Our target is S-adenosylmethionine decarboxylase proenzyme from Pseudomonadota, the precursor of an enzyme of polyamine synthesis. The site is mostly helical, with some strand and loop at its edges, and it mixes charged side chains with small hydrophobic ones.

Here is the target sequence: MSTPPRHPHGRHLLLDLAGIVPARLTDPAQLEAALRDAARLAGATVLSAHFHHFGEGGGVTGVLLLSESHISIHTWPEHGFAAVDIFMCGGTRPERAAESIAAALEAGHARQHDMPRGKRPDGAGDGA

The binder is an antibody Fv, which starts as: VH: QVQLQETGGGLVQPGGSMKISCVTSGFTLKFNSMSWVRQSPGKGLEWVAEILSPSFSSTTYYAPSVKGRFTVSRDDSQNMVYLQMNNLRAEDTGIYYCAQFDFPQRGFLYWGQGTTVTVSS VL: DIVLTQTPLTLPVSPGQRATISCRASQSVDGTLITLLNWYQQKPGQPPKLLVHAASKLASGVPARFSGSGSGTDFTLTIHPVEPEDFATYYCQQVIADPWTFGGGTKLEIK

The predicted pose of the binder on its target:
Amino acid sequence: MSTPPRHPHGRHLLLDLAGIVPARLTDPAQLEAALRDAARLAGATVLSAHFHHFGEGGGVTGVLLLSESHISIHTWPEHGFAAVDIFMCGGTRPERAAESIAAALEAGHARQHDMPRGKRPDGAGDGA
Amino acid sequence: QVQLQETGGGLVQPGGSMKISCVTSGFTLKFNSMSWVRQSPGKGLEWVAEILSPSFSSTTYYAPSVKGRFTVSRDDSQNMVYLQMNNLRAEDTGIYYCAQFDFPQRGFLYWGQGTTVTVSS
Amino acid sequence: DIVLTQTPLTLPVSPGQRATISCRASQSVDGTLITLLNWYQQKPGQPPKLLVHAASKLASGVPARFSGSGSGTDFTLTIHPVEPEDFATYYCQQVIADPWTFGGGTKLEIK
């Protein structure tokens, strides 16, 4: 059991996925389902979703709004590539979402960058 | 021929520490998430800890019953997964299995034979 | 935590008969794409062996006499017909939510 931080504390995972069969990157309903499963695995609660398909053969851009922030995706079927961002707070497990999305898309390669969020630019809460 | 083999179990007093190991072969460890699962007569099968592949920052997750006391780690160059167990309690007694989570099936596909940890005065 | 309750705890059956094992979850284990409920078999002195994943899909090498079914909170493993090598303990497991949890087990015994 973890203690909540004294200030906003979130994690922003930037996930690049490659080696994906293009057909897995063109269906907004299937991508939404994958992100909804990922959110549940991370311990997050889905509020709403919006996904846009760029036309026949084109990619999808979409966002899943969460009580714990959001997950977004943008796909490039022509490159077999998806860019995902997973922003979560509140004791969630964002890496479970990242791993779930990579598996759902059957990505051949994954690269993740992890960015802590919540440090105030005005210095408030730094103990000064 | 995937093989997982746990070592390092034994008898330890309450409050003591123990490190157990899992040697892997027959698959590429660095591409896989690995877990420890324990089994006892009182609690049955219990997932204990997970360490994700380096592609997901080797992030660790713990069951509430062990969080803060146990640390899972990996050495992919040596095909090893470890579980450091501190401040051991009687309820930690059991057989500890190393298991490979198969993400396409979302289940534990490969298991070691287990190593027994006994926490007793 | 999602609690999985298995019934019965012990199931006496004769070879050739049908065995039915129930797993009830305290919360839905359905995902959007797949149901995240597994079944394992464990024989004495051995680790668990994955039998069924996604509630109903047989793992590789598992005989067709095993079947899984159910959704939401209610799941069943059926063995039909029971063979002598099937006497073992069976566990359900959910992997939808942390911590991942197992049922308490059902021991299939010779009647």
């Amino acid at each position: 059991m973890s203690t909540p931080p004294r200030h906003p504390h979130g994690r922003h995972l930037l996930l690049d996925l490659a080696g994906i069969v293009p057909a897995r990157l063109t269906d907004p309903a299937q991508l939404e389902a994958a992100l909804r499963d990922a959110a549940r695995l991370a311990g997050a609660t889905v509020l709403s979703a919006h996904f846009h398909h760029f036309g026949e053969g084109g990619g999808v851009t979409g966002v899943l709004l969460l009580s714990e922030s959001h997950i977004s995706i943008h796909t490039w079927p022509e490159h077999g590539f998806a860019a995902v961002d997973i922003f979560m707070c509140g004791g969630t497990r964002p890496e479970r979402a990242a791993e779930s999305i990579a598996a759902a898309l059957e990505a051949g390669h994954a690269r993740q960058h992890d960015m802590p969020r919540g440090k105030r630019p005005d210095g408030a809460g730094d103990g000064a | 021929q995937v093989q997982l083999q746990e070592t390092g179990g034994g008898l330890v007093q309450p409050g003591g520490s123990m490190k157990i190991s899992c040697v892997t072969s027959g698959f590429t460890l660095k591409f896989n998430s690995m877990s420890w699962v324990r089994q006892s007569p009182g609690k049955g099968l219990e997932w204990v800890a997970e360490i994700l592949s380096p592609s997901f920052s080797s992030t660790t997750y713990y069951a509430p019953s062990v969080k803060g006391r146990f640390t899972v780690s990996r050495d992919d160059s040596q095909n090893m997964v470890y579980l450091q167990m501190n401040n051991l309690r009687a309820e930690d007694t059991g057989i500890y299995y190393c298991a490979q989570f198969d993400f396409p099936q979302r289940g534990f596909l490969y298991w070691g034979q287990g190593t027994t940890v006994t926490v007793s005065s | 935590d999602i609690v999985l309750t298995q019934t019965p705890l012990t199931l006496p059956v004769s070879p050739g008969q049908r065995a039915t094992i129930s797993c009830r979850a305290s919360q839905s284990v359905d995902g959007t794409l797949i149901t995240l409920l597994n079944w394992y078999q464990q024989k004495p002195g051995q680790p668990p062996k994955l039998l069924v994943h996604a509630a109903s899909k047989l793992a590789s090498g598992v005989p067709a006499r095993f079947s899984g079914s159910g959704s939401g909170t209610d799941f069943t493993l059926t063995i039909h017909p029971v063979e002598p090598e099937d006497f073992a303990t069976y566990y359900c497991q959910q992997v939808i939510a942390d911590p991942w949890t197992f049922g308490g087990g059902t021991k299939l015994e010779i009647k």

Numbering runs sequentially along each chain. H: and L: mark the binder's heavy and light chains, and residues without a prefix belong to the target. Structures and outcomes alike are computed: a model's score for the interface judges each variant, and nothing is measured.

At the start, the heavy chain lies mainly against the helix carrying E95 and E99. The light chain meets the helix running from A33 to R40, and reaches R93 and R96 through CDR-L3. Each variant is compared with the template, meaning the best design so far.

We begin with H:S33V in CDR-H1, and the predicted effect is strongly negative. The serine hydroxyl makes a hydrogen bond to E99. Valine has no such donor and would put a branched, nonpolar group beside a carboxylate, which is a plausible source of trouble. The model cannot place this variant on the target with confidence, so there are no new contacts to interpret. We keep the serine.

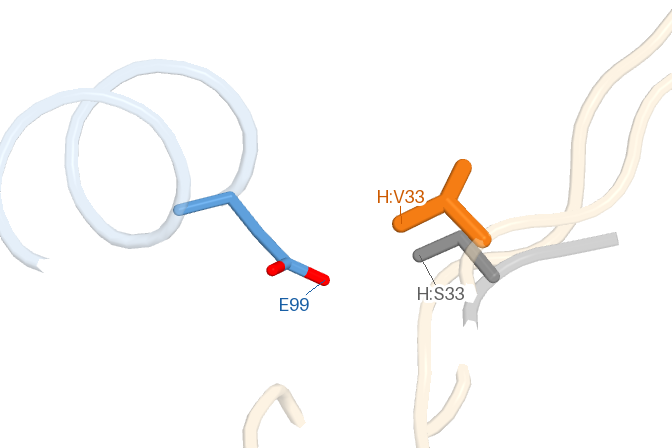
H:S33V is shown beside E99, with the old side chain in gray, the new one in orange and the target in blue. Dashes in these pictures mark polar contacts in a single prediction; only those that persist from model to model count as bonds in the text.

L:T32E, in CDR-L1, comes out far ahead in the prediction. Threonine rests against A33 and hydrogen-bonds to D37 through both backbone and side chain. Glutamate keeps the A33 contact and the backbone bond, gives up the side-chain bond, and lies along R36 and D37. It forms no salt bridge with R36, so we cannot simply credit its charge, and the contacts leave the size of the gain unexplained. This variant becomes the template.

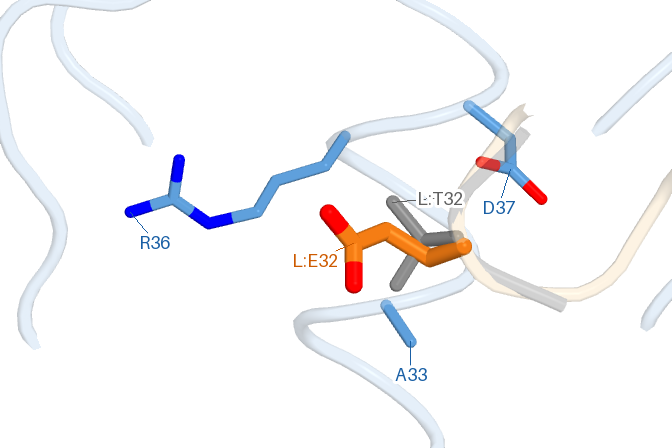
L:T32E is shown with target residues A33, R36 and D37.

Next, H:F103A in CDR-H3 is predicted to be helpful. Phenylalanine touches E99 and the target's A103, whereas alanine reaches only E99. The neighbors adjust as well: H:F56 picks up A102 and A110, H:L52 leaves E99, and H:E50 sits near the like charge of E99. Perhaps removing the ring lets the heavy chain settle more comfortably against the helix. We carry the alanine forward.

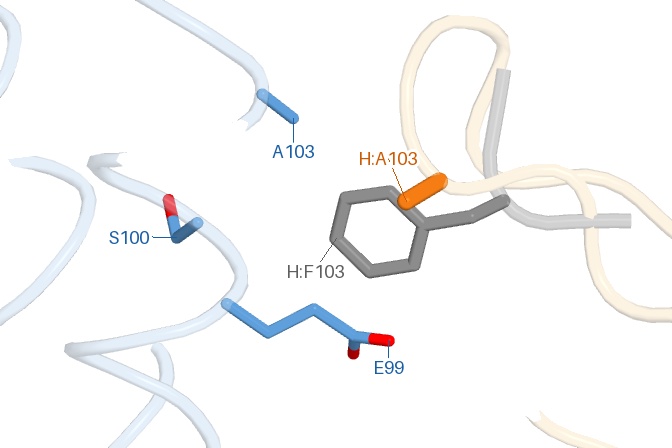
H:F103A is shown with target residues E99, S100 and A103.

In the same loop, H:R106L is much inferior by the score. The arginine lies against L41, close to the positive charge of R96. On paper, leucine would relieve that repulsion and suit a hydrophobic partner, but in the model it makes no consistent contact with the target. Arginine's reach may be what matters here, and it stays.

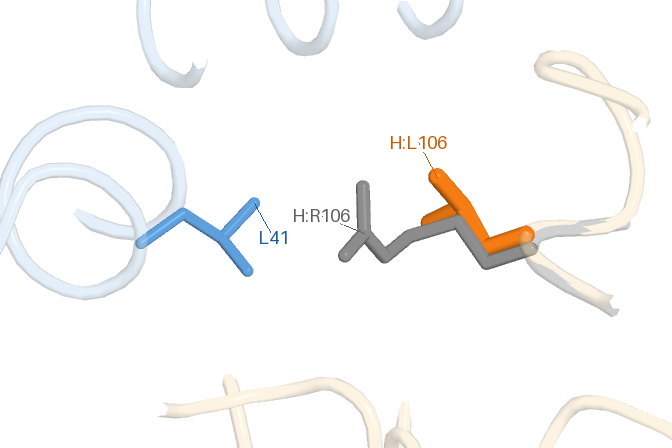
H:R106L is shown with target residue L41.

For L:W100E in CDR-L3, the predicted effect is heavily negative. Tryptophan lies against R96, and a broad aromatic ring is a good partner for an arginine side chain. Glutamate offers a complementary charge, yet the model finds no reliable arrangement for the complex. R96 already has salt bridges to H:E50 and L:D98, so it probably needs the ring's surface more than another acid. The template is unchanged.

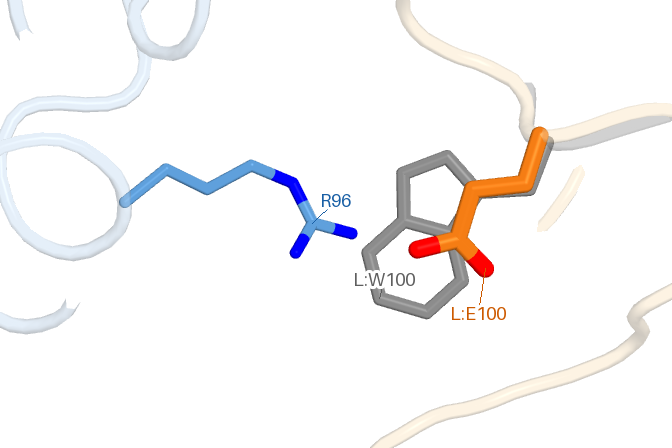
L:W100E is shown near R96, with the variant laid onto the earlier design's pose.

H:L52R, in CDR-H2, falls far behind in the prediction. Leucine touches E95, and arginine keeps that contact while adding salt bridges to E95 and E99. But the surrounding interface rearranges: H:S33 loses its hydrogen bond to E99, H:F56 moves from A98 toward E95 and Q112, and H:Y61 bonds to R11. The new salt bridges apparently fail to make up for the disturbed fit, and we retain leucine.

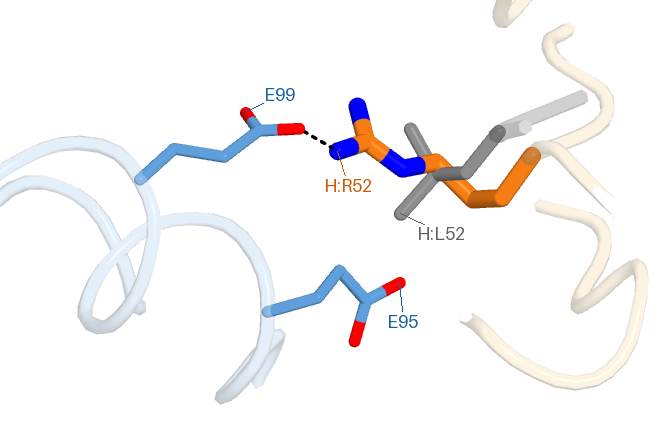
H:L52R is shown with E95 and E99, with the old binder laid onto the new pose.

A few residues along, H:S55T is superior by the score. Serine only grazes A110 and Q112 on the target's strand. Threonine, with its extra methyl group, sits against A110, while H:F56 gives up A102 and A110. A small nonpolar addition seems to suit this alanine surface, and the substitution joins the template.

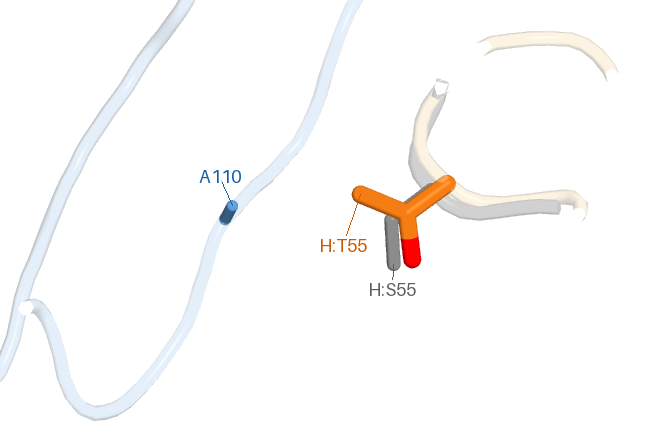
H:S55T is shown with target residue A110.

Back in CDR-L1, L:E32S is predicted to be harmless, with no clear gain either. Serine loses glutamate's packing against R36 and D37 but keeps the A33 contact and the backbone hydrogen bond to D37. So neither length nor negative charge appears necessary. The earlier improvement may have come from removing the branched threonine, although the contacts do not establish that. Glutamate remains in the template.

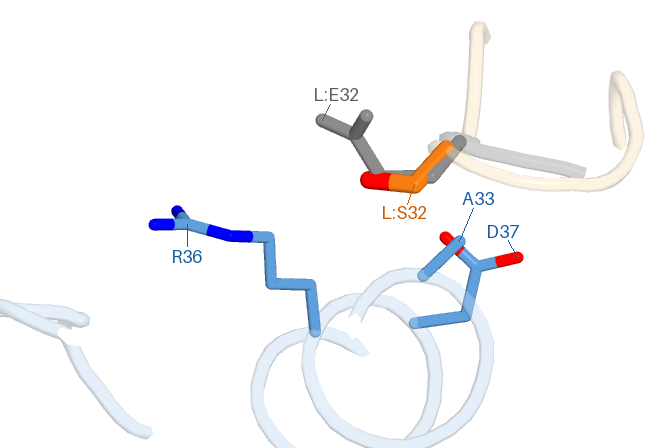
L:E32S is shown with target residues A33, R36 and D37.

The pair H:F56K+L:E32H, in CDR-H2 and CDR-L1, is predicted to be very harmful. Phenylalanine covers A98 and E99, whereas lysine touches E95 and forms a salt bridge with E99. Meanwhile, H:S33 loses its bond to E99 and H:T55 loses A110. On the light chain, histidine keeps A33, R36 and the backbone bond to D37, and packing against D37 passes to L:I34. The heavy-chain disruption resembles what we saw with H:L52R, which makes lysine the likelier cause, but this variant cannot separate the two substitutions. Neither is kept.

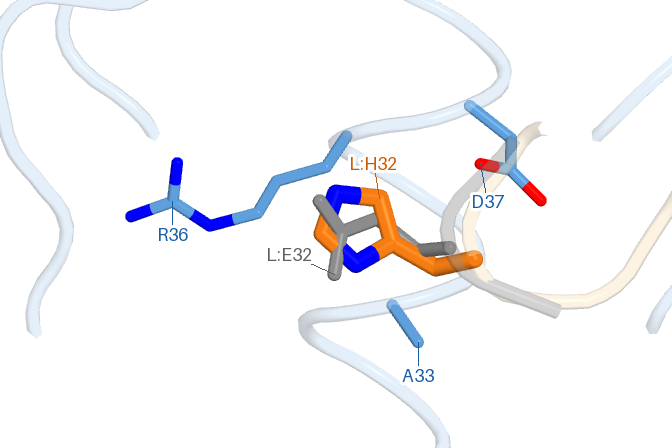
L:E32H is shown with target residues A33, R36 and D37.

With H:F101R+L:L33T, in CDR-H3 and CDR-L1, the predicted effect is neutral. The phenylalanine hardly reaches E99, and arginine makes a salt bridge there at the price of approaching R96. On the light chain, threonine gives up leucine's packing against A33 and A34, keeps the backbone bond to D37 and adds a side-chain bond to it. L:I34 also gains contact with D37, and L:I96 with L41. Gains and losses may cancel, or both substitutions may matter little. The template stays as it is.

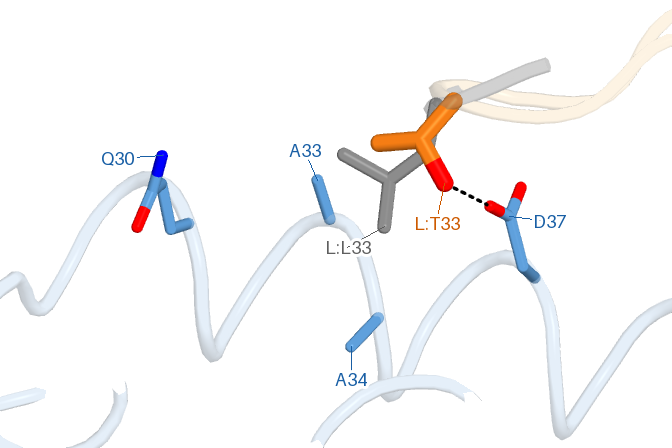
L:L33T is shown with target residues Q30, A33, A34 and D37.

L:V95Y, in CDR-L3, comes out behind in the prediction. Valine only brushes L41, and the much larger tyrosine does no more. The losses appear in the heavy chain, where H:A103 leaves E99 and H:R106 leaves L41. That suggests the added bulk displaces the neighboring CDR-H3, so we keep valine.

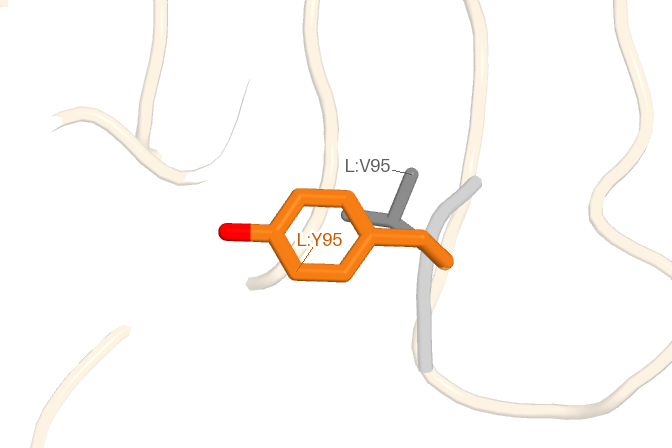
L:V95Y is shown with no target residue close enough to be drawn.

By the score, L:D30E in CDR-L1 is about level with the template. Both aspartate and glutamate hydrogen-bond to R40 through the backbone. A longer side chain with the same charge leaves that bond intact and adds no contact, which fits the lack of change. Aspartate stays.

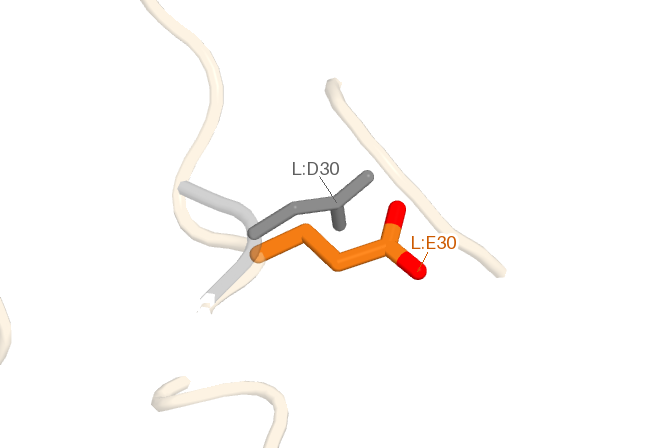
L:D30E is shown with no target residue near enough to appear.

For H:P104R+L:L36Y, in CDR-H3 and CDR-L1, the predicted effect is positive. Proline scarcely touches the target's A103. Arginine extends along A103 and E106 and hydrogen-bonds to the backbone of E106 and A107, just past the helix end, where exposed carbonyls can suit a positive donor. On the light chain, leucine is at the edge of contact with L41, while tyrosine lies against both L41 and D37 and hydrogen-bonds to D37. In exchange, H:Y61 loses its bond to E95 and L:E32 its packing against D37. Both new residues make plausible contributions, so the credit belongs to the pair, and both enter the template.

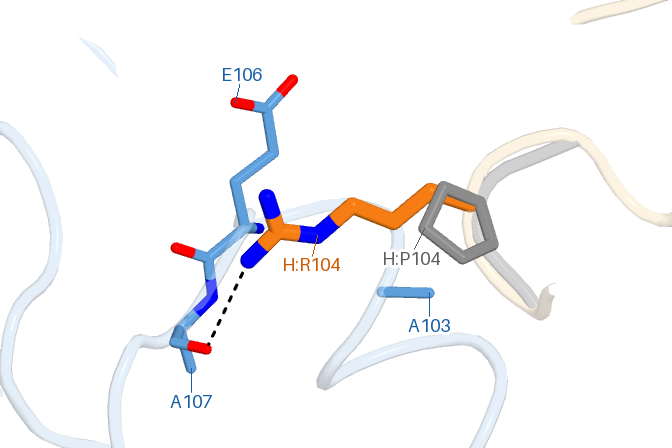
H:P104R is shown with target residues A103, E106 and A107.

L:E32R, in CDR-L1, is predicted to make little difference. Like glutamate, arginine touches A33 and R36 and keeps the backbone bond to D37, though it now places a like charge beside R36. That even a charge reversal is tolerated suggests this position works mainly through its backbone. We stay with glutamate.

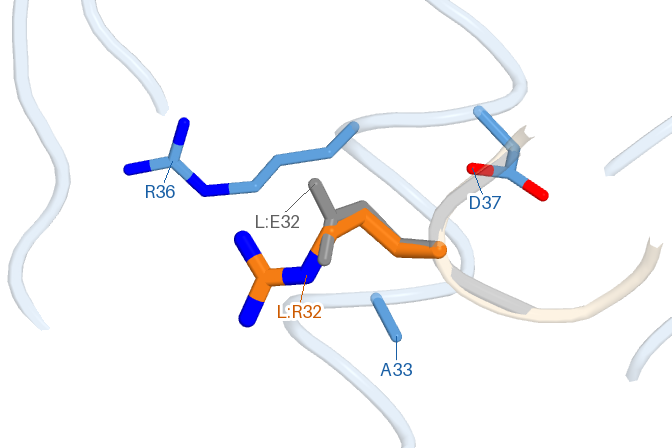
L:E32R is shown with target residues A33, R36 and D37.

The best design is therefore L:T32E+H:F103A+H:S55T+H:P104R+L:L36Y. It has a confidently modelled interface and comes out far ahead of the start in the prediction.

Its sequence is: VH: QVQLQETGGGLVQPGGSMKISCVTSGFTLKFNSMSWVRQSPGKGLEWVAEILSPTFSSTTYYAPSVKGRFTVSRDDSQNMVYLQMNNLRAEDTGIYYCAQFDARQRGFLYWGQGTTVTVSS VL: DIVLTQTPLTLPVSPGQRATISCRASQSVDGELITYLNWYQQKPGQPPKLLVHAASKLASGVPARFSGSGSGTDFTLTIHPVEPEDFATYYCQQVIADPWTFGGGTKLEIK

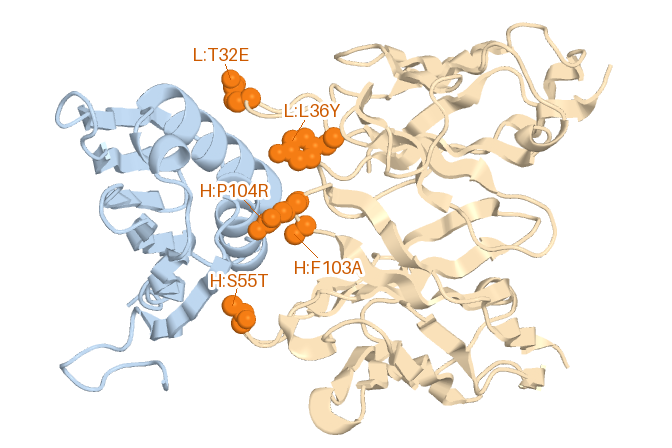
The whole final complex is shown with the target in pale blue, the binder in pale orange and the side chains that differ from the start as orange spheres.

So what does this target want from a binder? Around E95 and E99, the predictions favor a small hydrogen-bond donor at H:33 and hydrophobic packing from H:L52 and probably H:F56, with H:T59 bonding to E95. Alanine is preferred to phenylalanine at H:103, and threonine to serine at H:55, facing A110. R96 is best served by the aromatic ring of L:W100, alongside H:Y61 and the acids H:E50 and L:D98.

On the other helix, the predictions favor backbone hydrogen bonds from L:32 and L:33 to D37, and the long side chain of H:R106 against L41. Glutamate, serine and arginine all serve at L:32, where threonine does less well. Arginine at H:104 and tyrosine at L:36 are favored as a pair, extending the interface where the original residues hardly reach.

The predictions argue against a nonpolar residue at H:33, leucine at H:106, added bulk at L:95, and trading established packing for charge at H:52 or L:100. On this surface, a new salt bridge is not enough to improve a design, and the predicted gains come from changes that leave the anchors on E99, R96 and D37 in place.